# Antibody Fv variants against a Rotaria pentatricopeptide repeat protein

The target is a pentatricopeptide repeat-containing protein from Rotaria, possibly a single domain of it.

Target sequence (residues written without a prefix): MSITLTITNKSNYIYATMLKGLISNNMPTKVLDLFDEMNIEPNQAILAVLFSACSQVGNDRAMKIGRKLLNQMPKNFLNDNKLLTSAINMLMRFGDVRSAENLFQMIQKRT

Starting Fv (H: for heavy, L: for light, each chain numbered sequentially): VH: QITLKESGPTLVKPTQTLTLTCTFSGFSLTGPFVGVSWIRQPPGKALEWLALINGRDDTRNNPSLKSRLTVTKDTSKNQVVLTMTNMDPVDTATYYCARSGITGLLRYWGQGTLVTVSS VL: DIQMTQSPSSLSTSVGDRVTITCRASQGIIGALAWYQQKPGKAPKLLIYEASELASGVASRFSGSGSGTDFTFTISSLQPEDVATYFCQQYDETPYTFGQGTKLEIK

Folding the sequences together gives this model.
């Protein structure tokens, strides 16, 4: 079944609600499909949901996508502790403790 | 509702520089996750991916074309521009632009424009 | 660079027949494999992504399978409108690369 919906001029709130619903229905792979169909650039809230989806899927493909998203995100997103928490959780689920510690140290150095 | 359309010259002489414009609608090119790729296809031959630019002006060029390629964007006009120097008859192809998603998937394509390189 | 080798280069078969096209990558691909249909004068149309996922609005007679280096595209029952050229494409690493295509015709 395709879950591709007609999405026109929707806010980040509506996208985030749909993405969270897909995760709640055990469809994290479809989160990435919907993201490719979005007509807006993801904000920090949507990116946190994407990290959660990659963590939930947990296979080699999801790990590659999650690391790509983390490397591409703007540096000013690193000021968002909720987003960093989701990234740290994802990296821990991948077994990448060193990368998670590096992000954690970045939070500590700002204070 | 995402659309892309290529525009530019259809005939170019050898050694000239080709400039093609991709005008898109239905999405924004403002951040690092979404991009526009250029792809070409010589008549009857395989598709060749050329380049990618995202909303932060990060670019990737196909190394087989060395430094012949430049990709730029004008976000205010919803346009991406491909510049390809020193055109040769072997560069005759249909040129496409396509939206690159966060996974790298090329889901949305323009209709393509044929560029012929001849004297 | 990841080279994509597609087989066969052309195929002629009858309406209703099962069609199988293969694609081999020169190195392992982590899931990022697409299949496109292209009709003359038109842009490629996405049929299959992530090796086996059916794109929205695509008929269920189309399917894909495979992992690593070996991938298969299948049309379960060929229809007249399926006459086209079919391409595989990897999007795992830049430069993204395409198979050389399979021209599908009806006898």
């Amino acid at each position: 079944m395709s879950i591709t919906l007609t999405i026109t001029n929707k806010s980040n709130y509506i996208y985030a609600t749909m993405l969270k619903g897909l995760i709640s229905n055990n469809m994290p792979t479809k989160v990435l499909d919907l993201f490719d169909e979005m007509n807006i650039e993801p904000n920090q809230a949507i990116l946190a949901v994407l990290f959660s989806a990659c963590s939930q899927v947990g296979n080699d493909r999801a790990m590659k996508i999650g690391r790509k998203l983390l490397n591409q995100m703007p540096k000013n997103f690193l000021n968002d502790n909720k987003l960093l928490t989701s990234a740290i959780n994802m990296l821990m689920r991948f077994g990448d403790v060193r990368s998670a510690e590096n992000l954690f140290q970045m939070i500590q150095k700002r204070t | 509702q995402i659309t892309l359309k290529e525009s530019g010259p259809t005939l170019v002489k050898p050694t000239q520089t080709l400039t093609l414009t991709c005008t898109f609608s239905g999405f924004s090119l403002t951040g690092p996750f979404v991009g526009v790729s250029w792809i070409r296809q010589p008549p009857g031959k395989a598709l060749e991916w050329l380049a990618l630019i995202n909303g932060r002006d990060d670019t990737r060029n196909n190394p087989s074309l060395k430094s012949r390629l430049t990709v730029t964007k004008d976000t205010s006009k919803n346009q991406v521009v491909l510049t390809m120097t020193n055109m040769d008859p072997v560069d005759t192809a249909t040129y496409y632009c396509a939206r690159s998603g966060i996974t790298g998937l090329l889901r949305y394509w323009g209709q393509g424009t044929l560029v012929t390189v001849s004297s | 660079d990841i080279q994509m080798t597609q087989s066969p280069s052309s195929l002629s078969t009858s309406v209703g027949d099962r069609v199988t096209i293969t694609c081999r990558a020169s190195q392992g691909i982590i899931g990022a494999l697409a299949w496109y249909q292209q009709k003359p004068g038109k842009a490629p149309k996405l049929l299959i992504y992530e090796a086996s996922e059916l794109a929205s609005g695509v008929a269920s007679r189309f399917s894909g399978s495979g992992s690593g280096t070996d991938f298969t595209f299948t049309i379960s029952s060929l229809q007249p409108e399926d006459v086209a050229t079919y391409f595989c494409q990897q999007y795992d690493e830049t430069p993204y690369t395409f198979g050389q295509g399979t021209k599908l015709e009806i006898k």

Every structure and outcome here comes from a model's prediction, and none from an experiment.

## The light-chain loops and the edges of the interface

The first variant is L:E53S in CDR-L2, where the glutamate has no lasting contact with the target. The swap is expected to raise affinity, and it is carried forward in the running best. The serine only grazes D33, while L:E93 gains a salt bridge to K64. Since the serine adds so little, the benefit may come from removing a negative charge near the acidic D33.

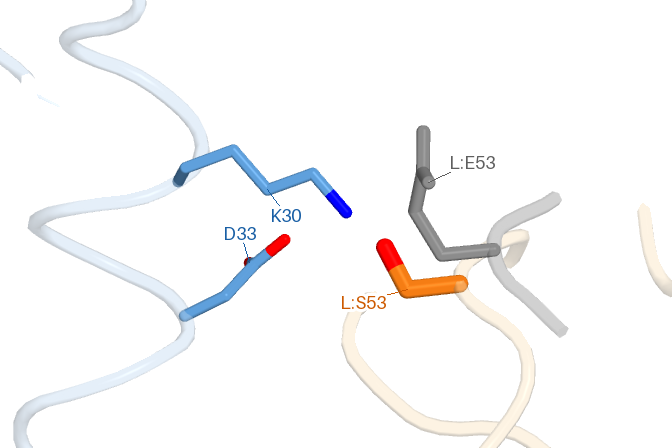
L:E53S near target K30 and D33, with the old side chain in gray, the new one in orange and target residues in blue. Only one of the repeated predictions is pictured each time, with dashes for its possible hydrogen bonds; a bond that most other predictions lack is treated as absent in the text.

H:L105A/L:Y91K changes a CDR-H3 leucine that rests against D36 and a CDR-L3 tyrosine that brushes R61. The result is likely a far poorer binder than the running best. The model cannot place this Fv on the target reliably, so there are no new contacts to read. Lost leucine packing and a positive charge near R61 are both plausible causes, and the pair does not separate them.

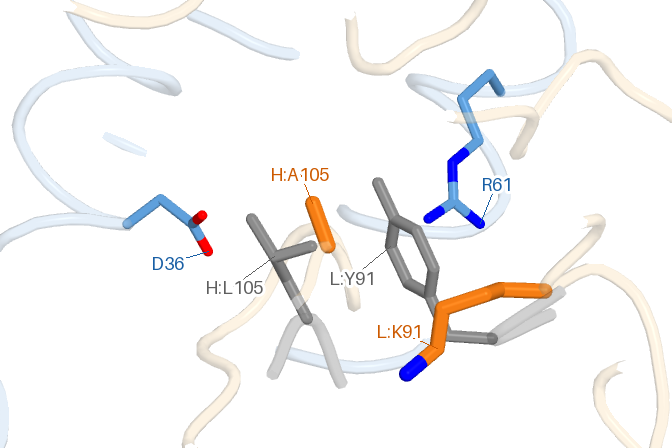
H:L105A/L:Y91K with target D36 and R61.

H:G26A adds a methyl group to a CDR-H1 glycine that just reaches N39. Binding-wise, the variant is predicted to be essentially unchanged, and it is not kept. The alanine makes no consistent contact, and H:R99 loses its hydrogen bond to the D36 backbone. Position H:26 appears to be peripheral, with room for either small residue.

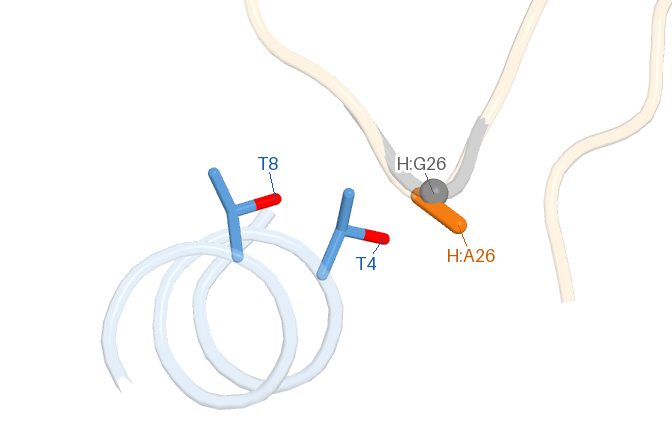
H:G26A, with the old binder laid onto the new pose and target T4 and T8 drawn.

## The heavy-chain loops around D36, E41 and P74

H:T103I replaces a CDR-H3 threonine that lies against F35, D36 and I65 and hydrogen-bonds to D36 through both side chain and backbone. The change seems to help predicted binding, and it joins the running best.

The isoleucine stays against F35 and D36 without those hydrogen bonds. Nearby, H:G31 gains a backbone hydrogen bond to E41, H:V34 settles against E41, and H:I102 meets K68. The contacts of H:F33 with Q72 and H:L105 with D36 disappear, as does the L:E93 salt bridge to K64. A larger, nonpolar side chain may seat the heavy-chain loops better overall, even at the price of direct polar bonds.

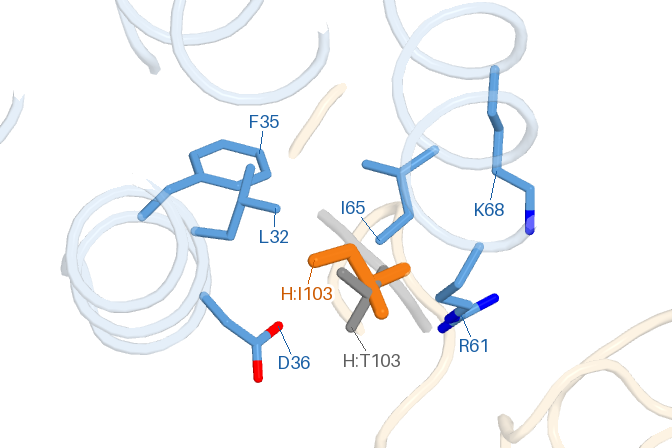
H:T103I among target L32, F35, D36, R61, I65 and K68.

The next variant is H:F33Y/H:R56N. The CDR-H1 phenylalanine sits among F35, E41, P42, L47, L69, M73 and P74, with a backbone hydrogen bond to E41, while the CDR-H2 arginine skims P74. If you make both swaps, modelled binding goes up, and both enter the running best.

The tyrosine occupies much the same pocket, keeps the E41 bond and adds hydrogen bonds to the backbone of L69 and M73. The asparagine does not engage the target. A hydroxyl that satisfies backbone groups beside a hydrophobic pocket is an attractive explanation, although this variant alone cannot assign the credit.

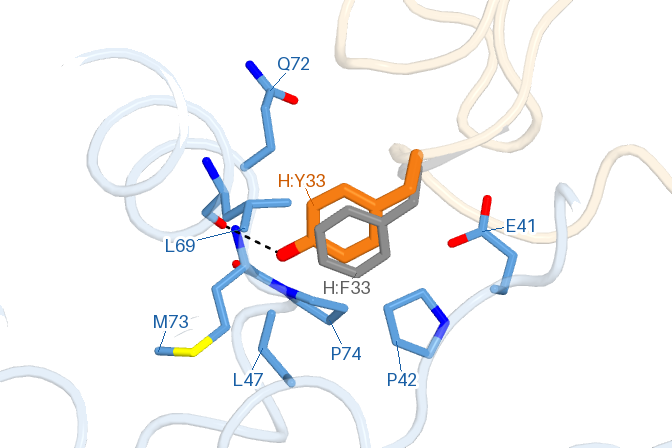
H:F33Y with target E41, P42, L47, L69, Q72, M73 and P74.

H:I103S/H:G104S alters the isoleucine that leans on D36 and the adjacent glycine, which has no regular partner on the target. The pair is expected to lower affinity sharply. H:S103 hydrogen-bonds to D36 through side chain and backbone, and H:S104 lightly touches K68. H:R99 and H:I102 pick up contacts, but H:G31 loses E41, H:Y33 loses P74 and H:I102 loses Q72. The new polar bonds apparently fail to make up for lost nonpolar bulk, lost glycine flexibility, or both.

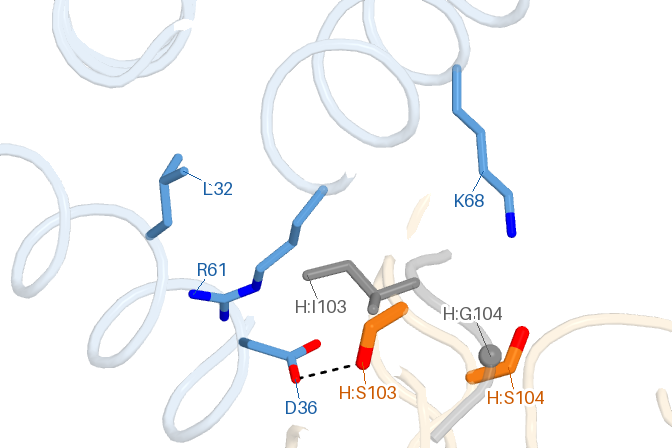
H:I103S/H:G104S with target L32, D36, R61 and K68.

H:G31R/H:V34H changes CDR-H1 residues whose backbones both hydrogen-bond to E41, with the valine also lying against it. This is likely a much poorer binder than the running best. The arginine contacts E41 and the histidine contacts N39, but neither keeps its backbone bond. H:Y33 also loses its hold on E41 and P74, though it gains F35, and the CDR-H3 backbone gains bonds to D36. One or both larger side chains probably push the loop out of register with E41.

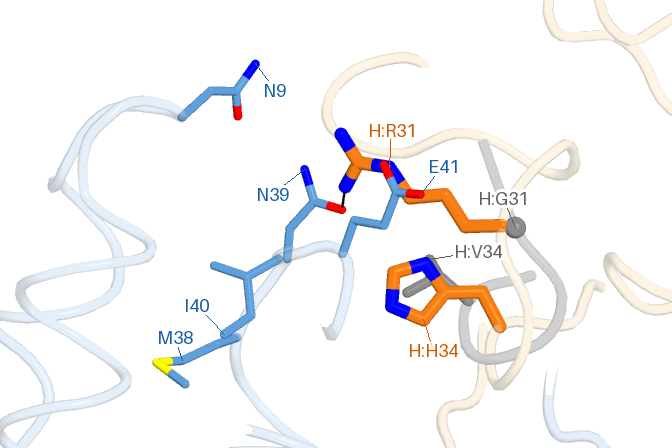
H:G31R/H:V34H with target M38, N39, I40 and E41.

H:P32A/H:I103T replaces the proline that sits against Q72 and P74, and returns the isoleucine beside D36 to threonine. Binding-wise, the variant is predicted to be severely impaired. The alanine keeps P74, loses Q72 and forms a backbone hydrogen bond to E41, while H:G31 loses its own. The threonine hydrogen-bonds to D36 and, through its backbone, to K68. Undoing H:T103I plausibly explains part of the drop, and removing the rigid proline may add to it.

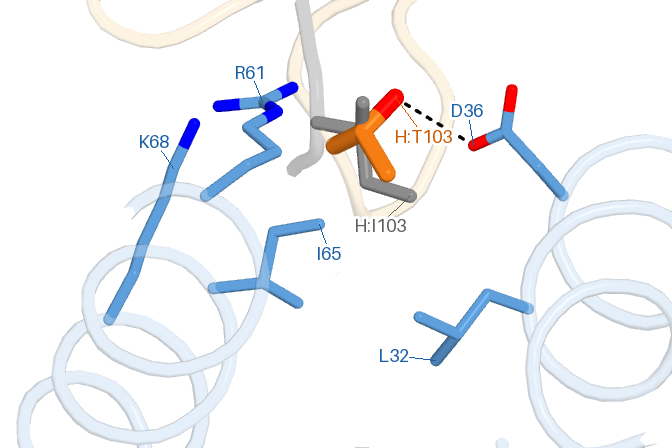
The H:I103T swap with target L32, D36, R61, I65 and K68.

H:P32E/L:D92S changes the same proline over Q72 and P74, along with a CDR-L3 aspartate that has a salt bridge to K64 and a backbone hydrogen bond to K68. The change seems to hurt badly in the prediction. The glutamate makes only glancing contact with Q72, M73 and P74, and H:Y33 loses E41 and P74. The serine hydrogen-bonds to K64 but cannot pair with its charge. A displaced CDR-H1 or the missing salt bridge could each be responsible.

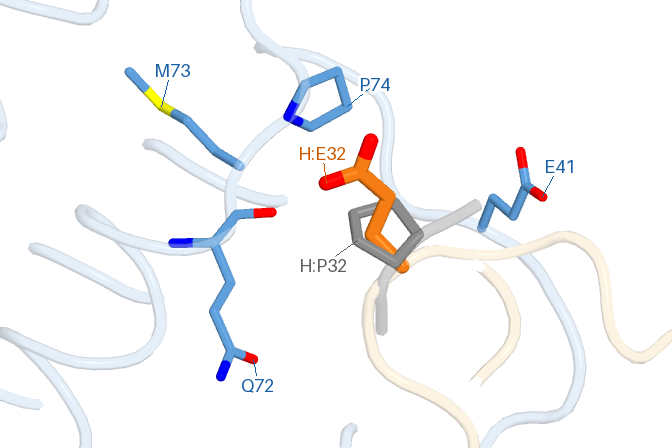
The H:P32E swap with target E41, Q72, M73 and P74.

H:I103S now comes alone, replacing the isoleucine against D36. If you make this swap, computed binding goes down. The serine hydrogen-bonds to D36, but once again H:G31 loses E41, H:Y33 loses P74 and H:I102 loses Q72. Serine and threonine both bond to D36 and both trail isoleucine, which suggests that nonpolar bulk matters more here than a hydroxyl. The drop is smaller than with H:I103S/H:G104S, so replacing H:G104 probably carries a further cost.

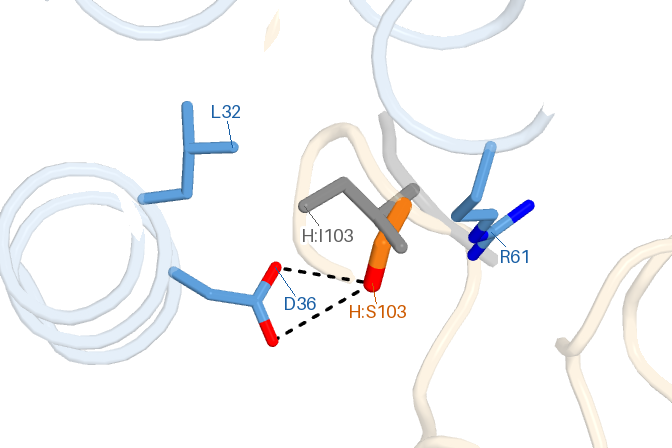
H:I103S with target L32, D36 and R61.

## The rim near P74 and the charged patches

H:N56R restores the starting arginine in CDR-H2, where the asparagine has no persistent contact. The swap is expected to leave affinity intact, and the running best keeps the asparagine. The arginine again only skims P74. Because either residue serves about equally well, the earlier gain from H:F33Y/H:R56N most likely belongs to the tyrosine.

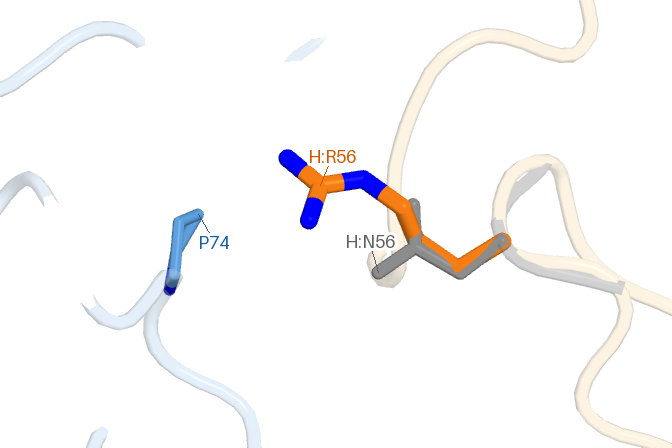
H:N56R beside target P74.

L:E50W replaces a CDR-L2 glutamate that forms a salt bridge with R61. The variant is likely a poorer binder than the running best. The tryptophan lies against R61 and I65, while L:I30 loses R61, H:I102 loses Q72 and H:I103 trades D36 for K68. The added surface seems not to repay the lost charge pair, and the large ring may also crowd its neighbours.

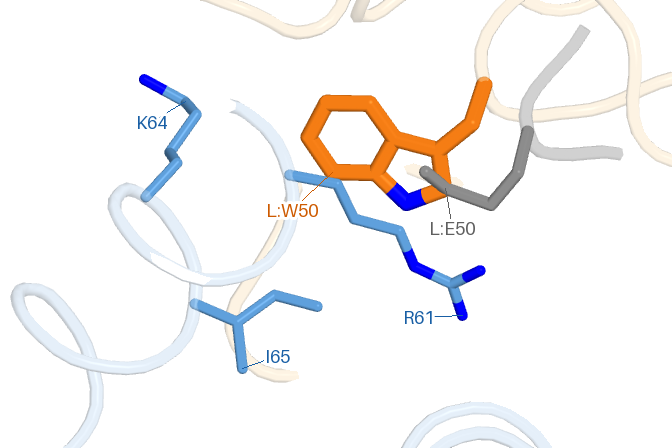
L:E50W with target R61, K64 and I65.

H:R107E reverses the charge of a CDR-H3 arginine that lies along D36 and E37 and forms salt bridges with them. Binding-wise, the modelled variant is strongly impaired. The salt bridges are gone, and the glutamate sits close to the similarly charged E37. The hydrogen bonds from H:G31 to E41 and from L:Y49 to D33 also vanish, along with the H:I102 contact with Q72. Turning attraction into repulsion at this acidic patch probably loosens the wider interface.

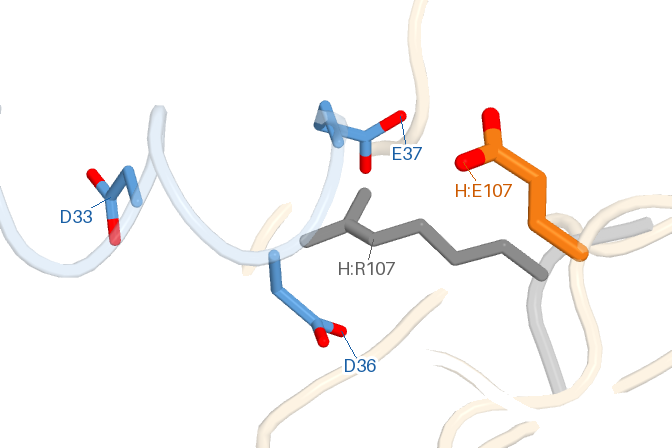
H:R107E with target D33, D36 and E37.

L:D92E lengthens the aspartate that pairs with K64 and bonds through its backbone to K68. The change seems to do next to nothing to predicted binding, so the aspartate stays. The glutamate keeps the packing and salt bridge with K64, though not the K68 bond. With a flexible lysine as the partner, charge may count for more than exact reach.

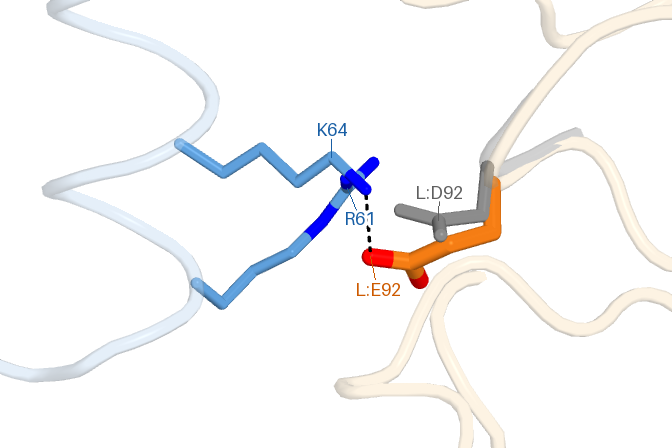
L:D92E with target R61 and K64.

H:P32Y puts an aromatic ring in place of the proline against Q72 and P74. If you make this swap, predicted binding falls steeply. The tyrosine keeps P74 and gains a backbone hydrogen bond to E41, but it gives up Q72, while H:G31 loses E41 and H:Y33 loses P74. Every variant lacking this proline fares much worse, and this one isolates the position. The proline likely holds CDR-H1 in a shape that lets its neighbours engage.

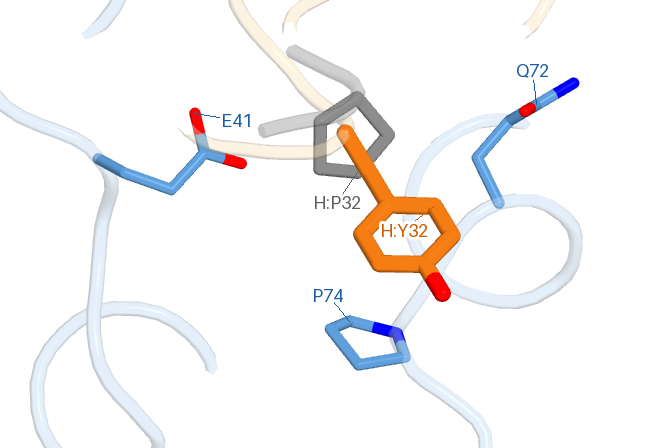
H:P32Y with target E41, Q72 and P74.

## The interface as a whole

The best design overall is H:F33Y/H:R56N/H:T103I/L:E53S. It is predicted to bind far better than the start, and its interface is modelled with confidence.

Final Fv sequence: VH: QITLKESGPTLVKPTQTLTLTCTFSGFSLTGPYVGVSWIRQPPGKALEWLALINGNDDTRNNPSLKSRLTVTKDTSKNQVVLTMTNMDPVDTATYYCARSGIIGLLRYWGQGTLVTVSS VL: DIQMTQSPSSLSTSVGDRVTITCRASQGIIGALAWYQQKPGKAPKLLIYEASSLASGVASRFSGSGSGTDFTFTISSLQPEDVATYFCQQYDETPYTFGQGTKLEIK

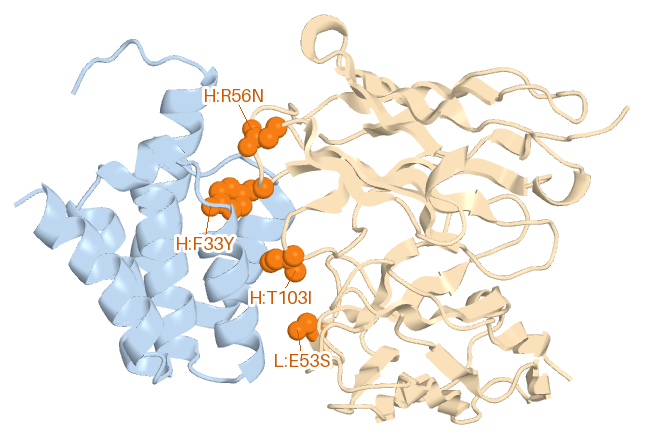
The whole final complex, with the target in pale blue, the binder in pale orange and the side chains that differ from the start as orange spheres.

The predictions favor a binder that anchors CDR-H1 between E41 and P74. Position H:33 prefers tyrosine, whose ring meets P42, L47 and L69 while its hydroxyl bonds to the target backbone. Proline suits H:32, and the small H:G31 and H:V34 offer their backbones to E41. In CDR-H3, H:103 prefers isoleucine to threonine or serine, with glycine next to it at H:104. H:I102 covers F35, K68, L69 and Q72, although no variant tests it.

Around this core, the predictions favor complementary charges: arginine at H:107 for D36 and E37, glutamate at L:50 for R61, and either acid at L:92 for K64. Neutral serine does better than glutamate at L:53, near D33, while H:26 and H:56 tolerate the swaps tried. The models argue against placing negative charge near D33, D36 and E37, replacing H:P32, enlarging H:31 and H:34 together, combining H:L105A with L:Y91K, or trading the R61 salt bridge for aromatic bulk.